Reading a nanobody interface through its mutations

The target is a WGR domain-containing protein from Cyanobacteriota, or possibly one domain of it: MTSYTISQNSSQLYKNYLIVTRFARAWWWATVIDPSGIELTQGIFCHAEGQSSPREAIERAQRDIDTFDRHQGFYSSGH

The starting binder is a nanobody: DVQLQASGGGSVQAGGSLRLSCVASQNINIFLYMGWYRQVPGSQRERVALIAQDASLQAGSVEGRFTISRDNAKNSIYLQMNNLKPEDSAVYYCRAVGDREYWGQGTQVTVSS

Here is the predicted structure of the unmutated complex.
């Protein structure tokens, strides 16, 4: 039985978002699912280019989430 | 092709517990993620809980009461449902997402007050 460690998807929880990596069309991508279980596929989450590693795909997704959270009613602006 | 078999539904008094099971016909490591959804007549299916290989999340409406888990050796995911409420009554469906999406047949959960 052959090991598939290089092509296995990885996943993590980041700020209550689920990030799951996928190898597709010769590149790495991340699927981002918000805390309510909705796949986020539009706007800043929509990318034309894949990434060369699952780590890079995750890091891009984390930056997208950080940007998205900043615009969704974060900590009070009165400070 | 992939087949998903959901089971474990039934009738229970409010405050009770149930455990749902979903068995896949293939190794569940091939899926990007799996999850549980529920539907009452006249409504769209609602996402309940999702699980990937290394992480999971649950909908806010069931926060703290339901726990999703997986057992790769049995090609299964589970939904432990505690402190059940009448509004949890629904048909519960198992879903797997990989090269495409796959749905299991539903299992009825009925919670009486």
């Amino acid at each position: 039985m052959t090991s598939y460690t290089i092509s296995q998807n990885s996943s993590q929880l980041y700020k209550n978002y689920l990030i799951v990596t996928r190898f597709a069309r010769a590149w790495w991508w991340a699927t981002v699912i918000d805390p309510s279980g909705i796949e986020l596929t539009q706007g800043i989450f929509c990318h034309a280019e894949g990434q060369s590693s699952p780590r890079e795909a995750i890091e891009r997704a984390q930056r997208d989430i950080d940007t998205f959270d900043r615009h969704q009613g974060f900590y009070s602006s009165g400070h | 092709d992939v087949q998903l078999q959901a089971s474990g539904g039934g009738s229970v008094q409010a405050g009770g517990s149930l455990r749902l099971s979903c068995v896949a016909s293939q190794n569940i490591n091939i899926f990007l993620y799996m999850g549980w959804y529920r539907q009452v007549p006249g409504s769209q299916r609602e996402r309940v809980a999702l699980i990937a290989q290394d992480a999971s999340l649950q909908a806010g409406s069931v926060e703290g009461r339901f726990t999703i888990s997986r057992d790769n050796a049995k090609n299964s995911i589970y939904l432990q449902m505690n402190n059940l409420k009448p509004e949890d009554s629904a048909v519960y469906y198992c879903r797997a997402v990989g090269d495409r999406e796959y749905w299991g047949q539903g299992t009825q959960v009925t919670v009486s007050s």

The site is a patch of target strands, including Ser11, Leu18, Val20, Arg22, Ile33 and Glu39, together with the neighboring loops. At the start, the binder's CDR1 lies against Val20, Arg22, Ile33 and Glu39, and CDR2 covers Ser11, Gln12, Leu18 and Ile33. CDR3 reaches Arg22, and the framework meets Gly37.

Every structure and binding outcome here comes from computation, and none has been measured. Residues are numbered sequentially along each chain, without an antibody numbering scheme. Mutations are always in the binder, and each design is compared with the baseline, the best design so far.

Is Asp54Gly/Leu57Ile predicted to bind better than the baseline, worse, or the same? Worse, and the model finds no reliable pose. In CDR2, Asp54 rests on the target's Ser11 and shares a backbone hydrogen bond with it, while Leu57 packs against the target's Leu18. Glycine may loosen the loop, and isoleucine's earlier branch may fit Leu18 poorly.

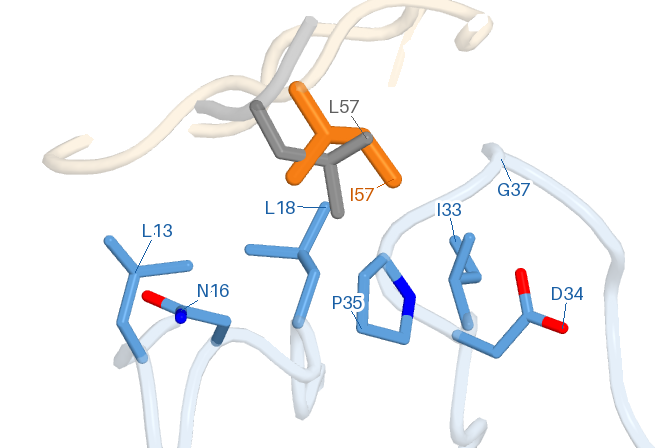
Leu57Ile near the target's Leu13, Leu18 and Ile33, with the old side chain gray, the new one orange and target residues blue. Each close-up shows one of several predicted models, with close polar atoms joined by dashes; some don't hold up in repeat predictions, and the text doesn't count them.

Does Leu50Ile/Ala52Thr/Asp54Gly leave predicted binding unchanged? No, it goes down, with no dependable pose. These CDR2 mutations put beta-branched side chains where Leu50 meets the target's Ile33 and Gly37 and where Ala52 meets Leu18. Crowding is plausible, but Asp54Gly is present again and could be responsible.

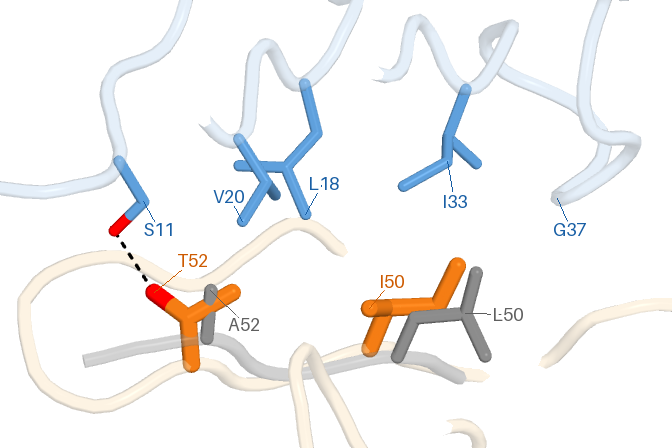
Ala52Thr and Leu50Ile beside the target's Leu18, Val20 and Ile33.

Following Leu32Gln/Ala52Gly, how does the binder compare with the baseline? It is predicted to bind comparably, so neither mutation is adopted here. In CDR1, Gln32 keeps leucine's packing on the target's Val20 and Arg22, and its amide adds a hydrogen bond to Thr31. Gly52 gives up Leu18 and only grazes Ser11. The binder's Phe31 gains a backbone hydrogen bond to Asn9 and Tyr33 reaches Val20, while Leu50 and Asp54 lose some packing. The gains and losses seem to cancel.

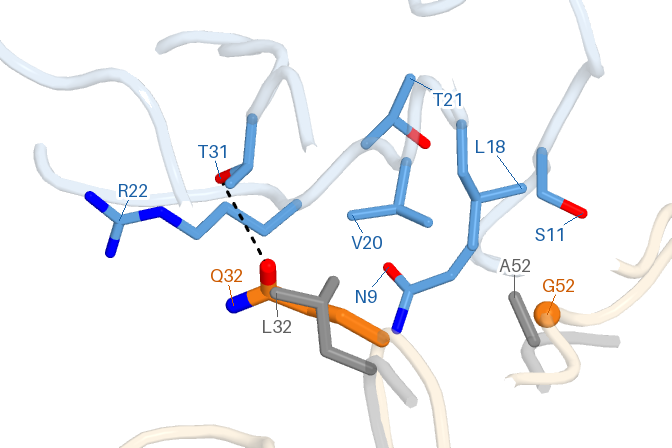
Leu32Gln and Ala52Gly with the target's Ser11, Leu18, Val20, Arg22 and Thr31.

Is modelled binding better, worse or the same with Tyr33Pro/Ala52Leu/Gly98Leu? Worse, and the binder cannot be placed with confidence. Proline removes the CDR1 ring that packs on the target's Ile33 and the hydroxyl that bonds to Glu39. The leucines add bulk beside Leu18 and at CDR3's Gly98, which shares a backbone hydrogen bond with Arg22. Any of the three could be costly.

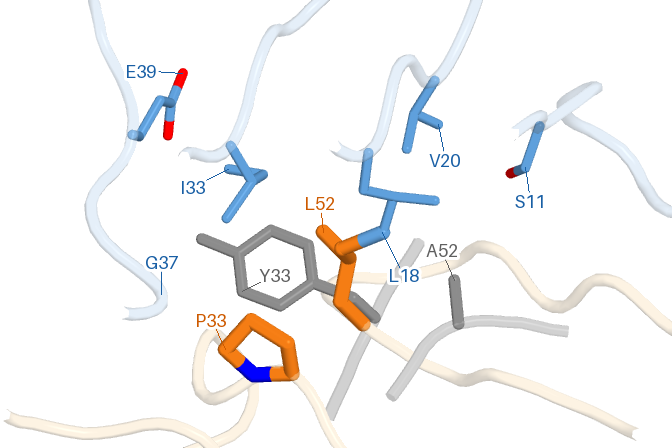
Ala52Leu and Tyr33Pro near the target's Leu18, Val20, Ile33 and Glu39.

Does Leu32Gln/Ala52Gly/Leu57Met leave expected binding where it is? No, it goes up, and all three mutations enter the baseline. Gln32 again bonds to the target's Thr31 and Gly52 again leaves Leu18, while framework Arg47 moves its hydrogen bond from the backbone of Gly37 to that of Pro35. Since that pair of mutations made little difference by itself, Met57 supplies the gain in this background. Its longer, flexible side chain touches the target's Leu13 as well as Leu18, which probably suits this hydrophobic patch.

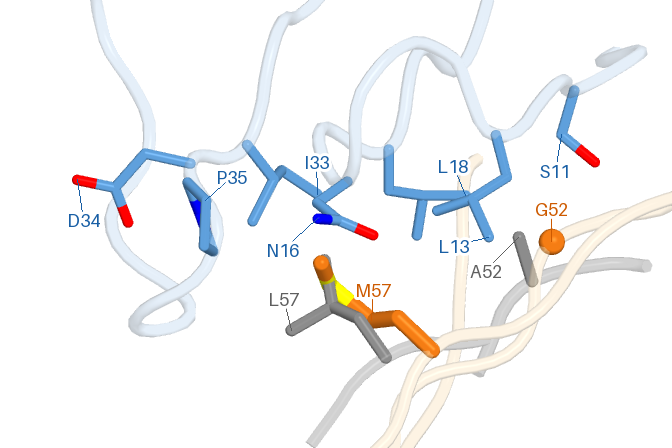
Leu57Met and Ala52Gly with the target's Ser11, Leu13 and Leu18.

After Asn29Ser/Gln32Leu, how does predicted binding compare? It is far worse, with no trustworthy pose. In CDR1, Asn29 shares a backbone hydrogen bond with the target's Asn9, and serine might reshape that stretch. Leucine at 32 cannot make glutamine's bond to Thr31. Yet the starting binder docks with Leu32, so losing that bond may not be the whole explanation.

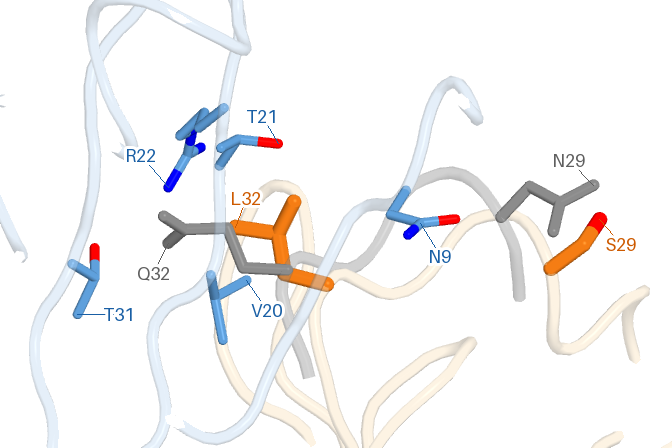
Gln32Leu and Asn29Ser near the target's Asn9, Val20, Arg22 and Thr31.

Should we expect Tyr33Glu/Gly52Glu to bind better, worse or the same? Far worse, and the pose is unresolved. Tyr33 in the baseline packs on the target's Val20, Ile33 and Glu39 and hydrogen bonds to Glu39. Glutamate would bring a like charge toward that acid, while Glu52 would need room for another charge near Val20 and Leu18.

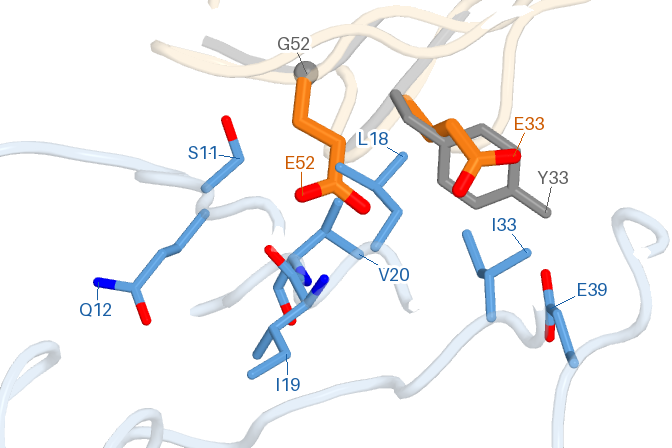
Tyr33Glu and Gly52Glu, laid onto the earlier design's pose, with the target's Leu18, Val20, Ile33 and Glu39.

Is computed binding unchanged by Tyr33Trp/Met57Lys? No, it falls sharply, and no convincing pose emerges. Tryptophan is still aromatic, but it is larger and lacks the hydroxyl that meets the target's Glu39. Lysine keeps methionine's reach while bringing a charge to Leu13 and Leu18. Both look like poor chemical matches.

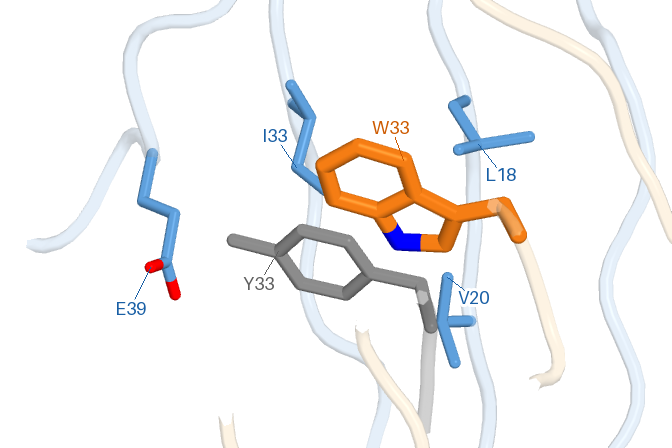
Tyr33Trp beside the target's Leu18, Val20, Ile33 and Glu39.

With Ser56Ala/Arg100Asp, how does the binder measure up to the baseline? It is predicted to bind better, and both mutations are kept. Position 56 in CDR2 only brushes the target's Leu13 and Leu18, before and after. Position 100 in CDR3 has no lasting contact with either charge. The contacts do not explain this gain or assign it to one mutation.

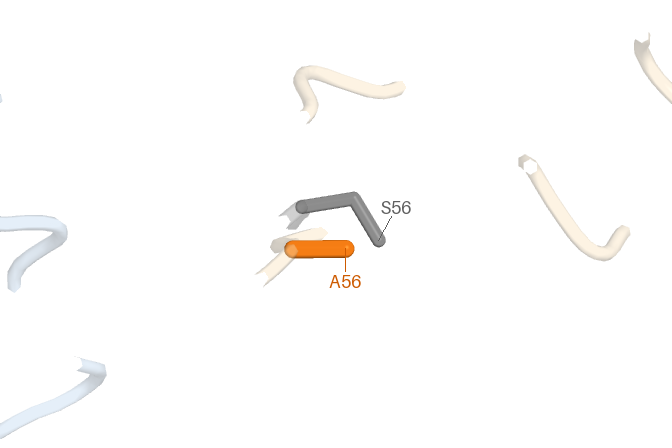
Ser56Ala, with no target residue close enough to be drawn.

Is Tyr33Leu/Asp54Leu better, worse or the same in the prediction? Far worse, with no reliable placement. Leucine at 33 could offer hydrophobic packing to the target's Val20 and Ile33, but no hydrogen bond to Glu39. Asp54 now hydrogen bonds to Ser11 through both backbone and side chain, and leucine has no polar group to replace its carboxylate.

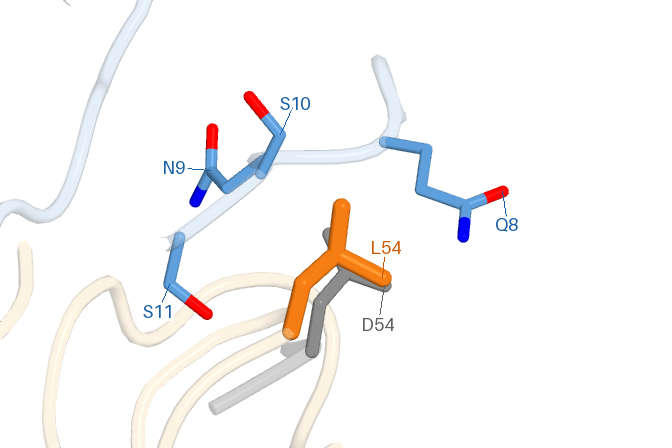
Asp54Leu, laid onto the earlier design's pose, near the target's Asn9, Ser10 and Ser11.

Does Tyr33His/Gly52Gln leave modelled binding intact? No, it drops steeply, and the pose is uncertain. Histidine has a ring and can donate a hydrogen bond, but may be too short to span the target's Val20, Ile33 and Glu39. Gly52 sits just off Ser11 and Val20, and glutamine may not fit that gap.

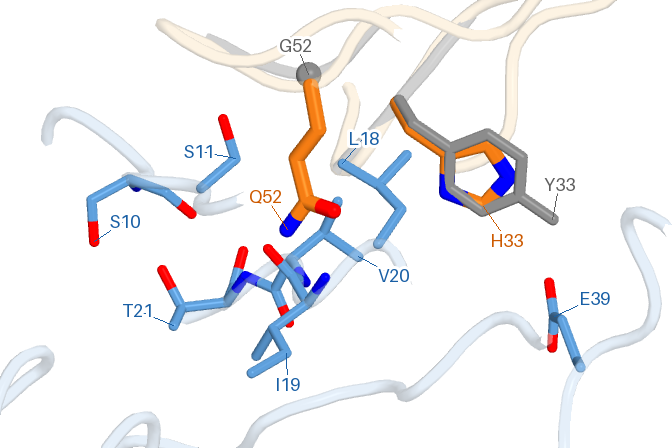
Tyr33His and Gly52Gln, laid onto the earlier design's pose, with the target's Ser11, Val20 and Glu39.

Following Gly98Arg/Asp99Gln, where does the binder stand? It is predicted to bind worse than the baseline, though it still docks. In CDR3, Asp99 forms a salt bridge with the target's Arg22, which Gly98 by now only skims. Neither new residue holds a contact. Trading the acid for an amide and adding a positive neighbor probably makes the loop a poorer partner for Arg22. New packing of the binder's Ala55 on Leu13 and Met57 on Pro35 does not compensate.

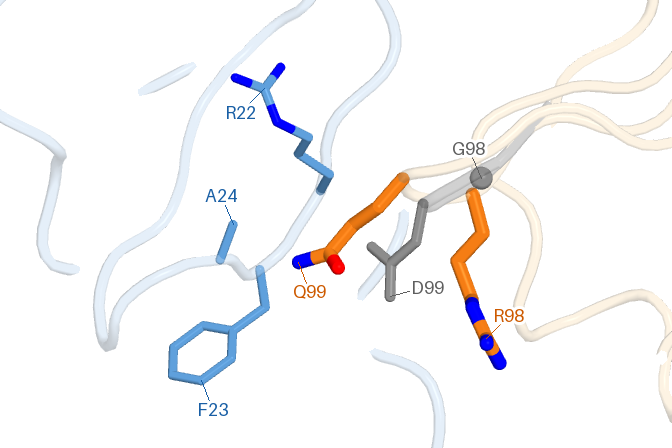
Asp99Gln and Gly98Arg near the target's Arg22, Phe23 and Ala24.

Is Tyr33Arg/Asp54Pro expected to be better, worse or the same? Far worse, with no settled pose. Arginine could in principle pair with the target's Glu39, but it replaces the ring lying on Val20 and Ile33. Proline removes both the carboxylate and the backbone NH at 54, and may distort CDR2 beside Ser11.

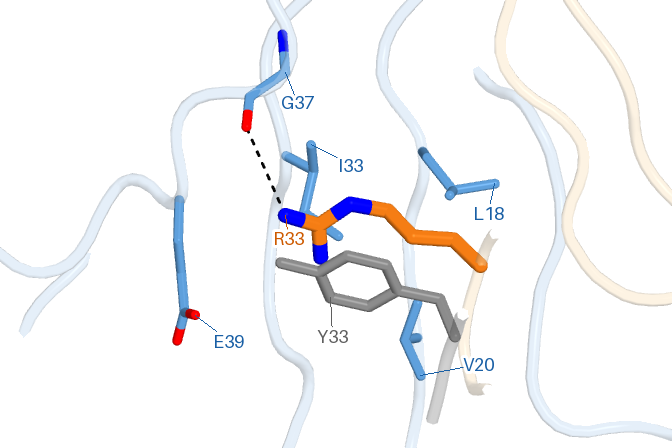
Tyr33Arg with the target's Val20, Ile33 and Glu39.

Does predicted binding hold steady with Ile30Leu/Tyr33Val/Asp99Glu? No, it goes far down, and the model cannot place the binder reliably. Two mutations are conservative: CDR1's Ile30 hardly meets the target's Asn9, and Glu99 retains the charge that pairs with Arg22. Valine loses tyrosine's ring and its reach to Glu39, making it the likeliest cause, though it is not tested alone.

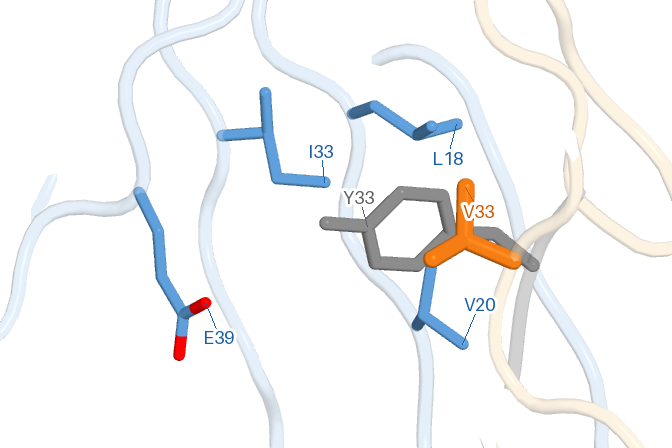
Tyr33Val beside the target's Val20, Ile33 and Glu39.

After Gln32Tyr/Leu50Met, how does the binder compare? It is predicted to bind far worse, without a dependable pose. Gln32 fits against the target's Val20 and Arg22 while bonding to Thr31, a space that may not admit a rigid ring. Leu50 now packs on Leu18 and Ile33, where methionine would keep the hydrophobicity but change the shape.

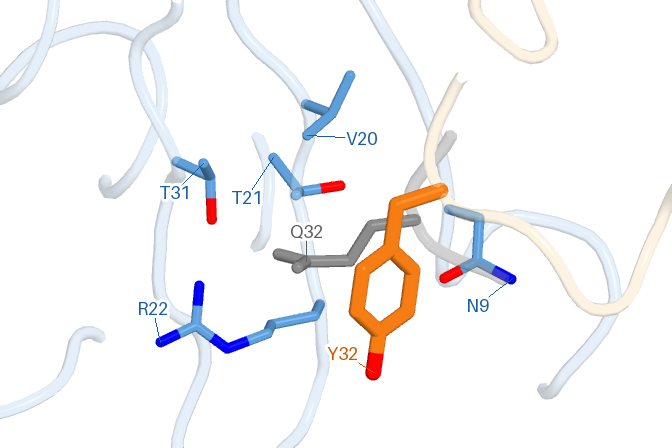
Gln32Tyr near the target's Val20, Arg22 and Thr31.

Is Ala56Arg/Gly98Asp computed to bind better, worse or the same? Far worse, although it keeps a pose. Like alanine, Arg56 only grazes the target's Leu13 and Leu18. Asp98 loses glycine's faint touch on Arg22, and the binder's Arg47 stops packing on Gly37. A large charged residue beside two leucines may be unfavorable, but these small contact changes hardly explain so large a drop.

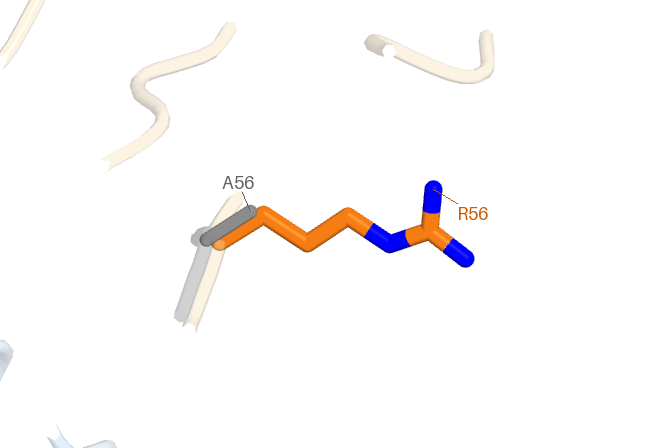
Ala56Arg, with no target residue near enough to be shown.

Does Gln58Tyr/Gly98Asp leave predicted binding unchanged? No, it goes up, and both mutations join the baseline. Position 58 in CDR2 has no persistent contact before or after, and Asp98 again makes none. The only addition is the binder's Gln53 packing on the target's Ser10, so the benefit may be indirect. Asp98 is evidently acceptable here, which points to Arg56 as the likely problem in the previous design.

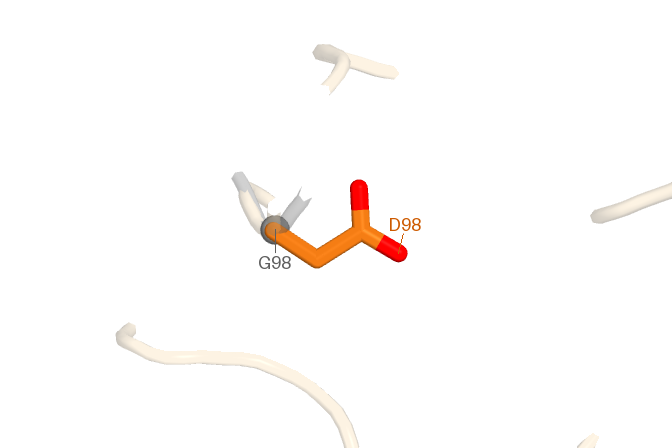
Gly98Asp, with no target residue within drawing range.

Following Phe31Leu/Gln53Ser/Ala55Leu, how does the binder compare with the baseline? It is predicted to bind far worse, with no credible pose. Phe31 shares a backbone hydrogen bond with the target's Asn9, and Gln53 and Ala55 each share one with Ser11. Such bonds depend on loop shape, which these mutations could disturb. Serine also shortens the side chain packing on Asn9 and Ser10, and leucine may crowd Ser11 and Gln12.

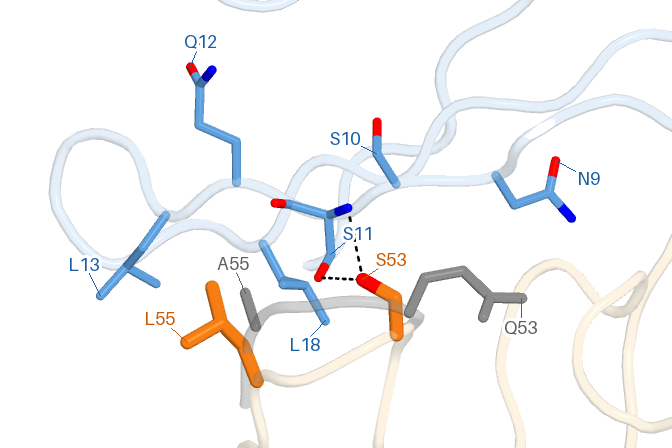
Ala55Leu and Gln53Ser with the target's Asn9, Ser10, Ser11 and Gln12.

The best design overall carries Leu32Gln/Ala52Gly/Ser56Ala/Leu57Met/Gln58Tyr/Gly98Asp/Arg100Asp: DVQLQASGGGSVQAGGSLRLSCVASQNINIFQYMGWYRQVPGSQRERVALIGQDAAMYAGSVEGRFTISRDNAKNSIYLQMNNLKPEDSAVYYCRAVDDDEYWGQGTQVTVSS

It is predicted to bind far better than the starting nanobody, with moderate confidence in the modelled interface.

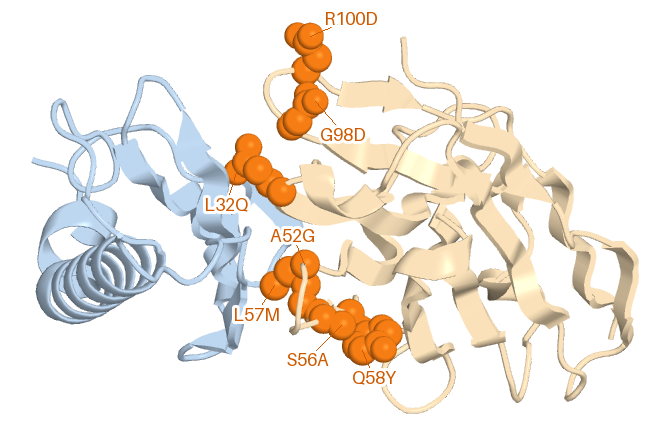
The whole final complex, with the target pale blue, the binder pale orange and side chains that differ from the start as orange spheres.

The predictions favor a binder that covers the target's hydrophobic strand residues and meets the polar groups around them. Tyr33 appears central, with a ring for Val20 and Ile33 and a hydroxyl for Glu39. Every design replacing it fares worse, though always alongside other mutations. Gln32 combines packing with a bond to Thr31, Leu50 covers Leu18 and Ile33, and flexible, hydrophobic Met57 lies on Leu18. Around the edges, Phe31, Gln53, Asp54 and Ala55 hold the target's Asn9 to Gln12 stretch, largely through backbone hydrogen bonds. Arg47 bonds to the backbone of Pro35 and Ser36, and Asp99 supplies an acid for Arg22.

The predictions also favor small residues at binder positions 52, 55 and 56. They argue against replacing Asp54, putting a ring at 32, bringing positive charge toward the target's Leu13 and Leu18, or making CDR3 more positive near Arg22. Tyr58, Asp98 and Asp100 belong to the favored design, but their individual contributions remain unknown.